The target is a bacterial transcriptional accessory protein, possibly a single domain of it.

Target sequence: MAFPLDPRDKIETFEFDPRVKTPEDLVTGMELPGIVTNITNFGAFVDIGVHQDGLVHISQLAYRFVKDPNEVVKLHQHVRVKVLEVDRRRHRISLTMKF

Starting minibinder: NPPDFSGPPHLVLIEAKKKLTMRSVERIIRKVKELAGGRVRITVMGYTVNLVFTLDDGRIINILVKLRQRQVYVLSNIKEEEHDRVVEALERLL

Predicted starting complex, target first:
């Protein structure tokens, strides 16, 4: 470390869930840590460590009406998500933050 | 009335066989405009290119290109058969 840290500084780390490495490891209902990688009108893309982002649809971001996903999540934010559906034929992972 | 994004979108991931470049992005834009028309908004953030096509009727095709991962996500609220035609055309291109 090139510079000493202030003792009040905090080091936050993030780790993906080691149970999953690829989309084939996913099971509906799994709760996983993730990182928001992109925000769109349709919701938020989340990296859950399986080499393919899942989508948290805008209706799945919160237990309230969300007009703009930026009201709930930010790019690079650490989140917890639950797997709703994995469509292997379409390469689609559907996630929720409502749990 | 603002566009309704509350229903689940059509979403497909295309894994490109070739390296993705900004020339690939140009080809994607031309192909989508050929098939669906509309105006595109382009946002570049590092190695991610976000393409938002707004069609004449207000429907959206959103294409997220992850250049390093060779991944193209195709989101839309257009009709499923139209979405599938776009995806199929892009699969042949990529």
């Amino acid at each position: 470390m090139a510079f000493p840290l202030d003792p009040r500084d905090k080091i936050e780390t993030f780790e993906f869930d080691p149970r999953v490495k690829t989309p084939e490891d996913l099971v509906t209902g799994m709760e996983l840590p993730g990182i928001v990688t992109n925000i769109t009108n349709f919701g938020a893309f989340v990296d859950i460590g399986v080499h393919q982002d899942g989508l948290v649809h805008i209706s799945q971001l919160a237990y309230r009406f969300v007009k703009d996903p930026n009201e709930v999540v930010k790019l690079h934010q650490h989140v917890r998500v639950k797997v709703l559906e994995v469509d292997r034929r379409r390469h689609r992972i559907s996630l929720t933050m409502k749990f | 009335n603002p566009p309704d994004f509350s229903g689940p979108p059509h979403l497909v991931l295309i894994e490109a066989k070739k390296k993705l470049t900004m020339r690939s992005v140009e080809r994607i834009i031309r192909k989508v405009k050929e098939l669906a028309g509309g105006r595109v908004r382009i946002t570049v953030m590092g190695y991610t290119v976000n393409l938002v096509f707004t069609l004449d009727d207000g429907r959206i095709i959103n294409i997220l290109v992850k250049l390093r991962q060779r991944q193209v996500y195709v989101l839309s609220n257009i009709k499923e058969e139209e979405h599938d035609r776009v995806v199929e055309a892009l699969e042949r291109l990529l």

No experiment stands behind what follows; every structure and binding outcome is a computed prediction.

The first mutant changes M to R at position 45, in the binder's second strand, where the methionine rests against the target's L75. The predicted effect on the binder's hold is to tighten it. The arginine still lies against L75, probably through the hydrocarbon part of its side chain, so the contacts do not explain the gain. This mutant becomes the baseline, the design on which further changes are made.

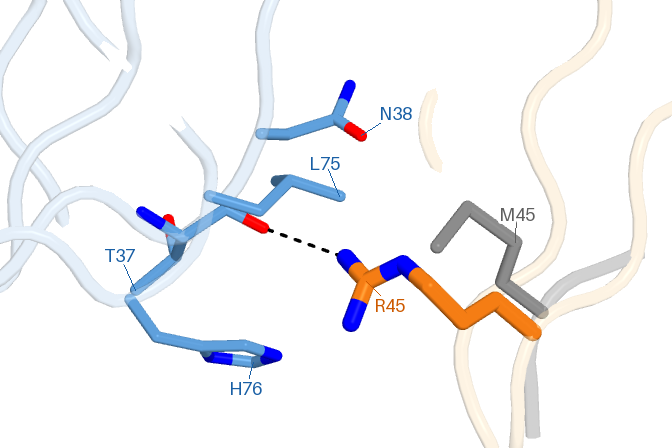
M to R at position 45 near target T37, N38, L75 and H76, with the old side chain gray, the new one orange and target residues blue. Here and below, any dashes link polar atoms that lie close in one sampled model; some don't hold up in repeat predictions, and the text doesn't count them.

The next mutant combines L to N at position 13 with L to W at position 64. In the first strand, L13 touches target Q52 and H91 and makes a backbone hydrogen bond with R90; in the fourth, L64 contacts target N38 and F45. Predicted binding falls far behind the baseline's, and no reliable bound arrangement emerges. Asparagine may offer too little nonpolar surface, or tryptophan may be too bulky. Both leucines stay.

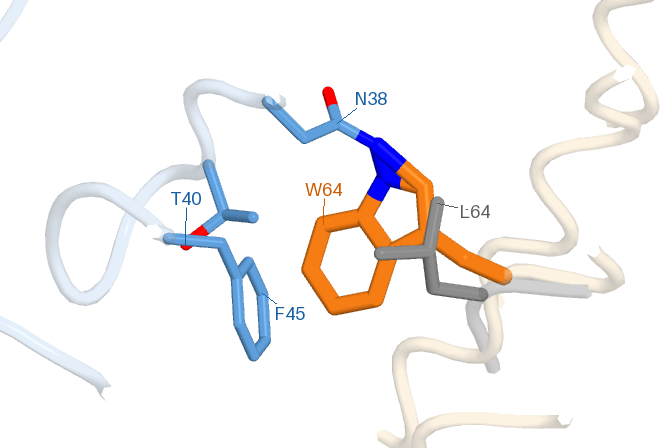
L to W at position 64, with target N38, T40 and F45.

Now comes S to R at position 76, in the fifth strand, where the serine only grazes target F42. Of the two designs, the baseline is the better predicted binder by a wide margin. The mutant has no dependable placement on the target. A long, charged side chain may not fit where serine does, or may be repelled by target R90 and R92. Serine is kept.

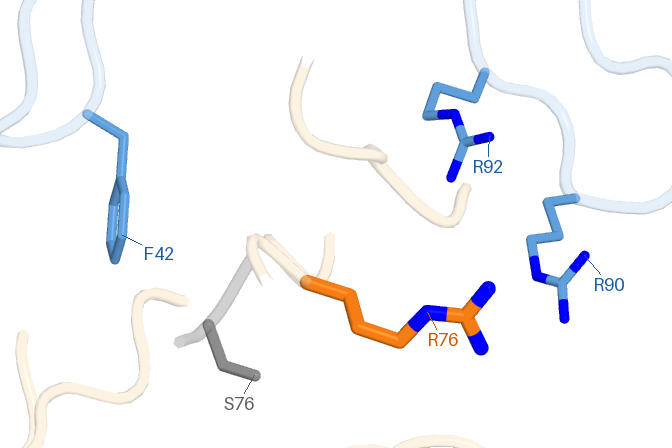
S to R at position 76, overlaid on the earlier design's pose, with target F42, R90 and R92.

Two changes follow: L to Q at position 11 and E to D at position 80. The first-strand leucine nestles against target F45, L55 and R92, while the glutamate, in the second helix, forms a salt bridge with target R90. The pair appears highly unfavorable to predicted binding. Q11 keeps L55 and R92 but loses F45, and D80 makes no lasting contact. A polar amide probably suits this greasy patch poorly, and the shorter acid may not reach R90. Either could be responsible, and neither is kept.

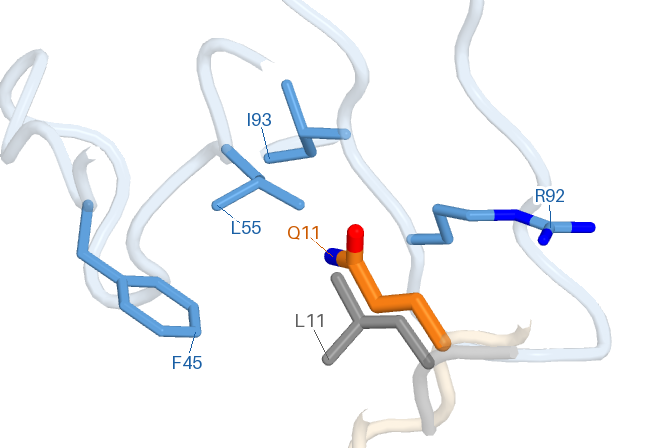
L to Q at position 11, with target F45, L55, R92 and I93.

The next mutant carries T to V at position 48, N to E at position 62 and E to D at position 82. Binder T48, in the third strand, and E82, in the second helix, have no stable contacts; N62, in the fourth strand, brushes target T40 and F42. Against the baseline, predicted binding is stronger. E62 settles on T40 and hydrogen-bonds to target N41, including its backbone. V48 just skims target N38, and D82 remains out of contact. Glutamate's longer reach is a plausible explanation, though it is not tested alone. All three changes enter the baseline.

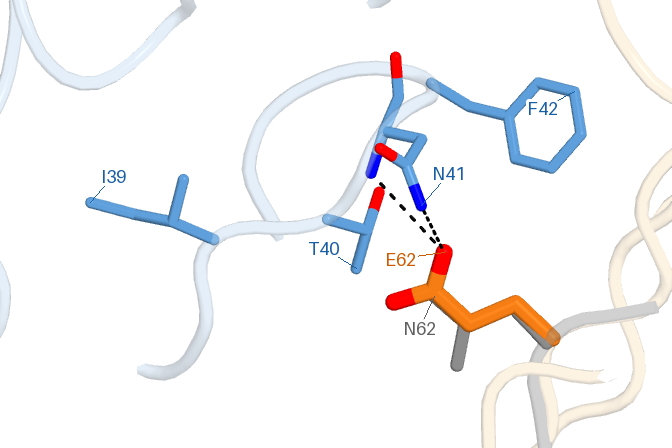
N to E at position 62, with target I39, T40, N41 and F42.

The change here is Y to I at position 73. This fifth-strand tyrosine lies against target F45 and D53 and hydrogen-bonds to the D53 backbone. The modelled hold on the target loosens. Isoleucine still meets F45 but has no hydroxyl to offer D53. Farther away, binder V12 loses target R90, and L13 loses Q52 and its backbone bond to R90. Tyrosine's ring and polar tip seem to help seat the wider interface, and it stays.

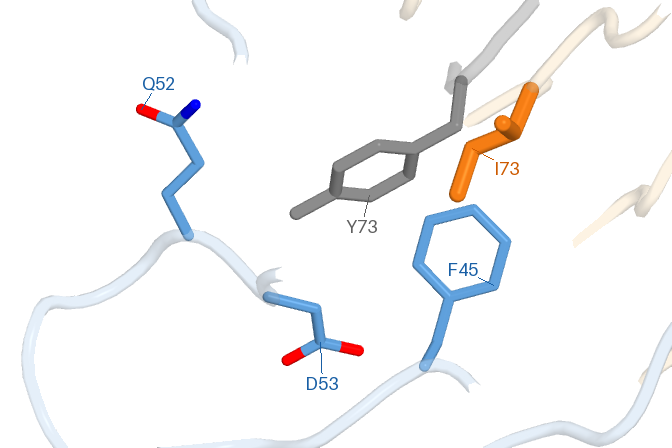
Y to I at position 73, with target F45, Q52 and D53.

Next are E to Y at position 15 and E to N at position 62. The first-strand E15 has only a glancing contact with target H91, while E62 rests on T40 and hydrogen-bonds to N41. The mutant's predicted binding trails the baseline's. Y15 meets H91 and hydrogen-bonds to target Q52, but N62, though touching T40 and F42, lacks the bonds to N41. The salt bridge from binder D84 to target R90 also goes. This fits a preference for glutamate at 62, although the tyrosine's share is unknown. The baseline stands.

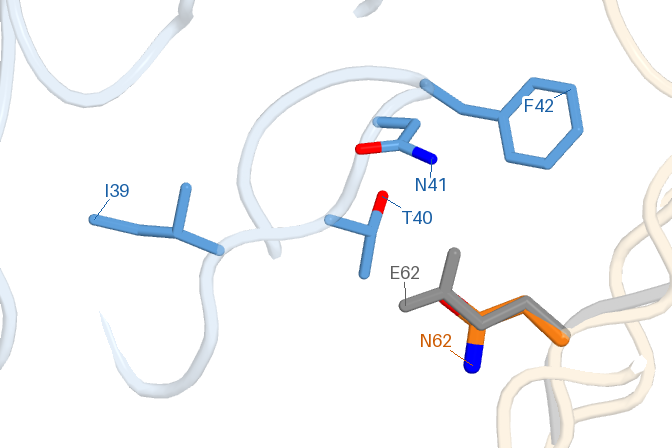
E to N at position 62, with target I39, T40, N41 and F42.

Another mutant pairs P to K at position 9 with K to L at position 66. The proline, in the binder's opening loop, contacts target F42, L55 and H57; the fourth-strand lysine forms a salt bridge with target D53. The predictions strongly prefer the baseline, and the mutant cannot be placed with confidence. Putting charge on a largely nonpolar patch could be costly, as could removing the positive partner of D53. Both changes are dropped.

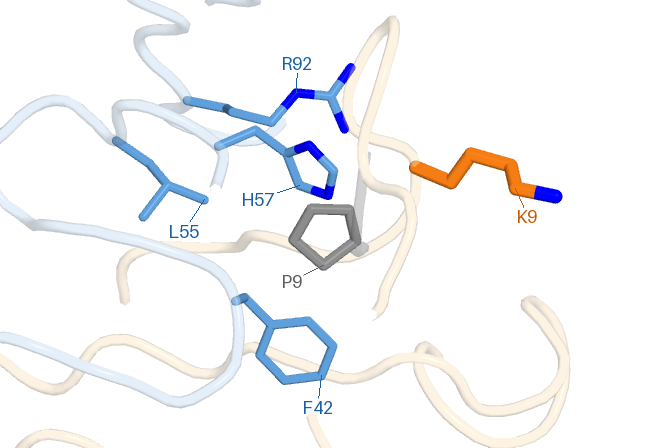
P to K at position 9, overlaid on the earlier design's pose, with target F42, L55, H57 and R92.

Now the changes are P to V at position 9 and I to V at position 60. P9 sits against target F42, L55 and H57, and the fourth-strand I60 against F42. Together they appear favorable to predicted binding. Both valines touch F42, and V9 keeps H57 but not L55. Binder F5 and G7 lose their backbone hydrogen bonds to H57, and E62 loses its bond to the N41 backbone. Compact nonpolar groups may fit well around F42, but the contacts alone do not account for the improvement. Both valines are carried forward.

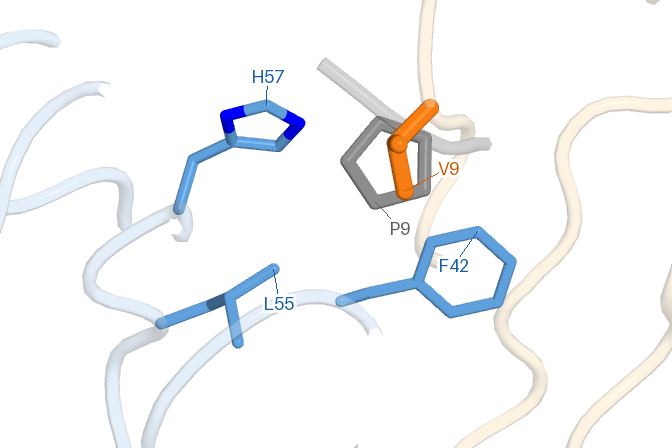
P to V at position 9, with target F42, L55 and H57.

The following mutant has F to N at position 5 and V to L at position 9. In the opening loop, F5 leans on target N41 and F42, and V9 on F42 and H57. Compared with the baseline, computed binding is much weaker. L9 keeps valine's partners and E62 regains hydrogen bonding to N41, but N5 makes no persistent contact. Losing the aromatic ring beside F42 is the likelier cause, though leucine's extra bulk may contribute. Neither change is retained.

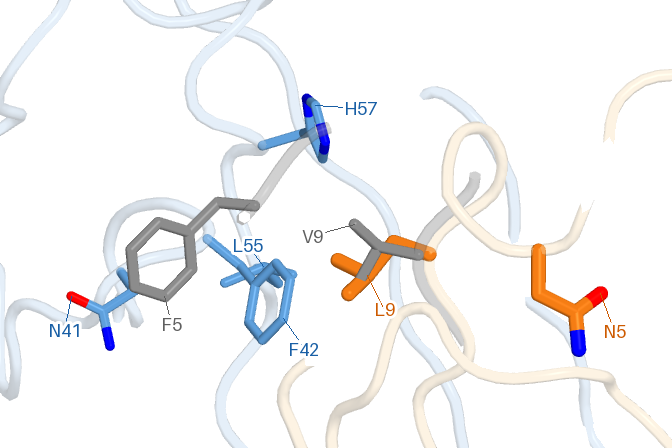
V to L at position 9 and F to N at position 5, with target N41, F42, L55 and H57.

The next change is S to T at position 6, a loop residue with no regular contact with the target. The predicted hold tightens. Threonine reaches target I58 and F65, while the backbone bond from binder G7 to H57 and the bonds from E62 to N41 return, although D84 loses its salt bridge to R90. The added methyl group probably supplies nonpolar contact and may steady the loop. T6 joins the baseline.

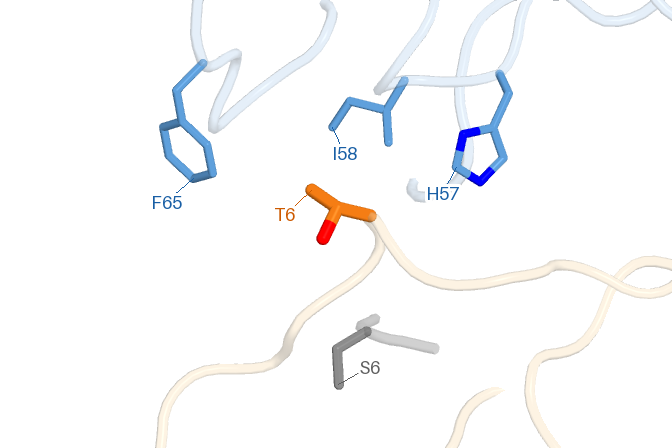
S to T at position 6, with the old binder overlaid on the new pose, beside target H57, I58 and F65.

Two fifth-strand changes come together: Y to G at position 73 and S to W at position 76. Y73 engages target F45 and D53, whereas S76 lightly touches F42. Predicted binding lags far behind the baseline's, with no trustworthy bound structure. Glycine removes the tyrosine's ring and hydroxyl and may destabilize the strand, while tryptophan puts bulk where arginine was poorly tolerated. Either could suffice, and both are discarded.

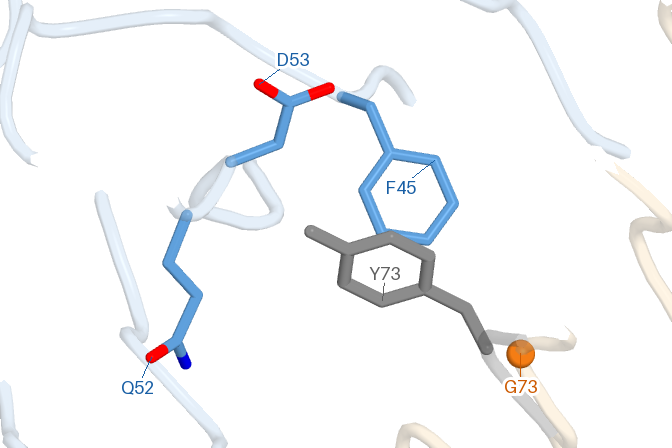
Y to G at position 73, with target F45, Q52 and D53.

This mutant combines L to E at position 13, Q to Y at position 71 and L to I at position 75. Binder L13 contacts target Q52, H91 and the R90 backbone. In the fifth strand, Q71 hydrogen-bonds to the backbone of target H51, and L75 covers F42, F45 and L55. The better predicted binder is the baseline, by far. E13 and Y71 both lose steady contact, I75 trades L55 for T40, and the opening loop loses contacts with H57 and I58. As with asparagine earlier, a polar residue at 13 is suspect, but the other changes may share the blame. None is kept.

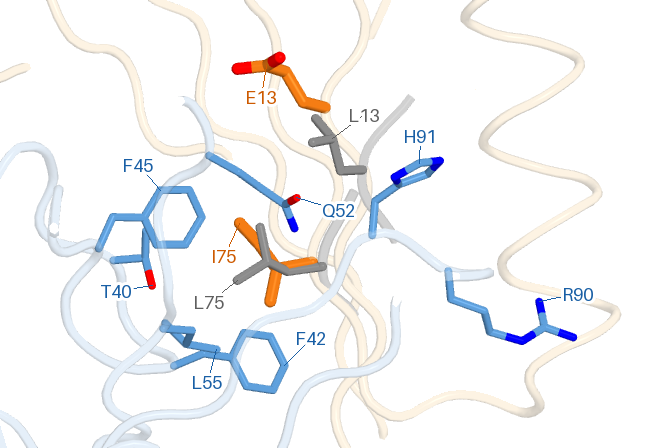
L to I at position 75 and L to E at position 13, with target T40, F42, F45, Q52, L55, R90 and H91.

Next come E to F at position 15 and L to M at position 75. E15 skims target H91, and the binder's L75 lies on F42, F45 and L55. This combination looks favorable to computed binding. F15 packs against H91, and M75 spans T40, F42 and F45, although binder L11 loses F45 and R45 loses a hydrogen bond to target N38. Ring-to-ring contact at 15 or methionine's flexibility may help. Tyrosine at 15 and isoleucine at 75 reached these same partners in mutants that fared worse, so the contacts cannot assign the credit. Both changes enter the baseline.

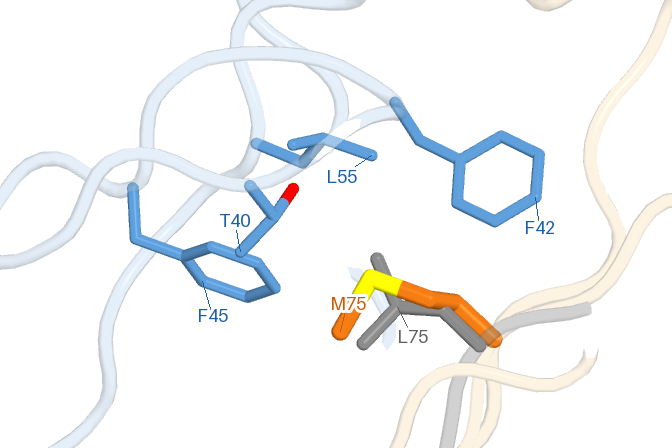
L to M at position 75, with target T40, F42, F45 and L55.

The next pair is H to N at position 10 and Q to E at position 69. The first-strand histidine brushes target R92, and the loop glutamine has no consistent contact. Set against the baseline, predicted binding is about equivalent. N10 also brushes R92, E69 stays clear of the target, and binder R45 regains its bond to N38. Both positions seem peripheral, and the baseline is unchanged.

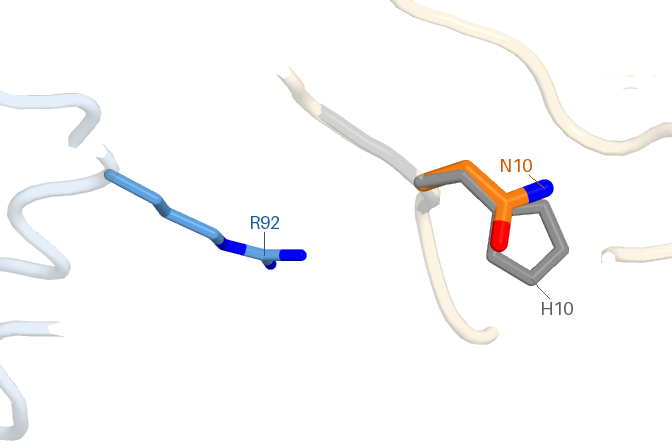
H to N at position 10, with target R92.

Another mutant brings L to I at position 11, V to D at position 52 and K to R at position 66. Binder L11 contacts target L55 and R92, the third-strand V52 grazes N41, and K66 pairs with D53. The predicted hold becomes much looser. Yet I11 keeps leucine's partners, D52 hydrogen-bonds to N41, and R66 keeps the salt bridge while adding a hydrogen bond to target T37. Elsewhere, binder T6 loses F65 and V9 loses a backbone bond to R92. Isoleucine's branching might shift the loop, or partly burying aspartate might cost more than its new bond returns. The cause is unresolved, and all three changes are dropped.

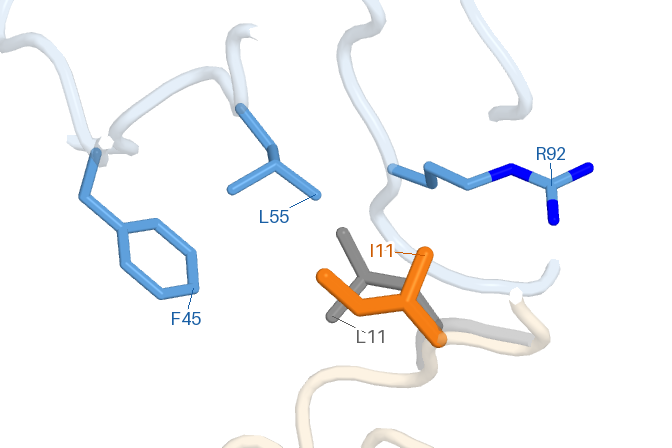
L to I at position 11, with target F45, L55 and R92.

The best design overall is the baseline reached with F15 and M75, which also carries T6, V9, R45, V48, V60, E62 and D82. It is predicted to bind far better than the starting design, with a confidently modelled interface.

Final sequence: NPPDFTGPVHLVLIFAKKKLTMRSVERIIRKVKELAGGRVRITVRGYVVNLVFTLDDGRVIEILVKLRQRQVYVMSNIKEEDHDRVVEALERLL

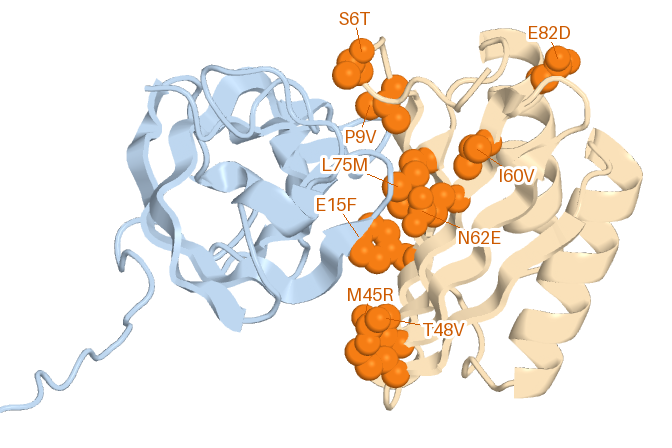
The final complex, with the target pale blue, the binder pale orange and side chains that differ from the start shown as orange spheres.

For this target, the predictions favor nonpolar cover over F42, F45 and L55. The binder supplies it with an aromatic ring at 5, compact valines at 9 and 60, leucines at 11 and 64, and methionine at 75. Threonine at 6 extends the cover to target I58 and F65, while leucine at 13 and phenylalanine at 15 meet target H91. Around this surface, the favored polar groups are glutamate at 62 for target N41, tyrosine at 73 and lysine at 66 for D53, glutamine at 71 for the H51 backbone, and glutamate at 80 for R90. Arginine is preferred to methionine at binder position 45.

The predictions argue most directly against replacing Y73 with isoleucine or the small S76 with arginine. Mutants with several changes also caution against polar residues at binder positions 5, 9, 11 and 13, and tryptophan at 64 or 76. Extra hydrogen bonds alone do not ensure better predicted binding; the favored designs pair them with a well-covered nonpolar surface.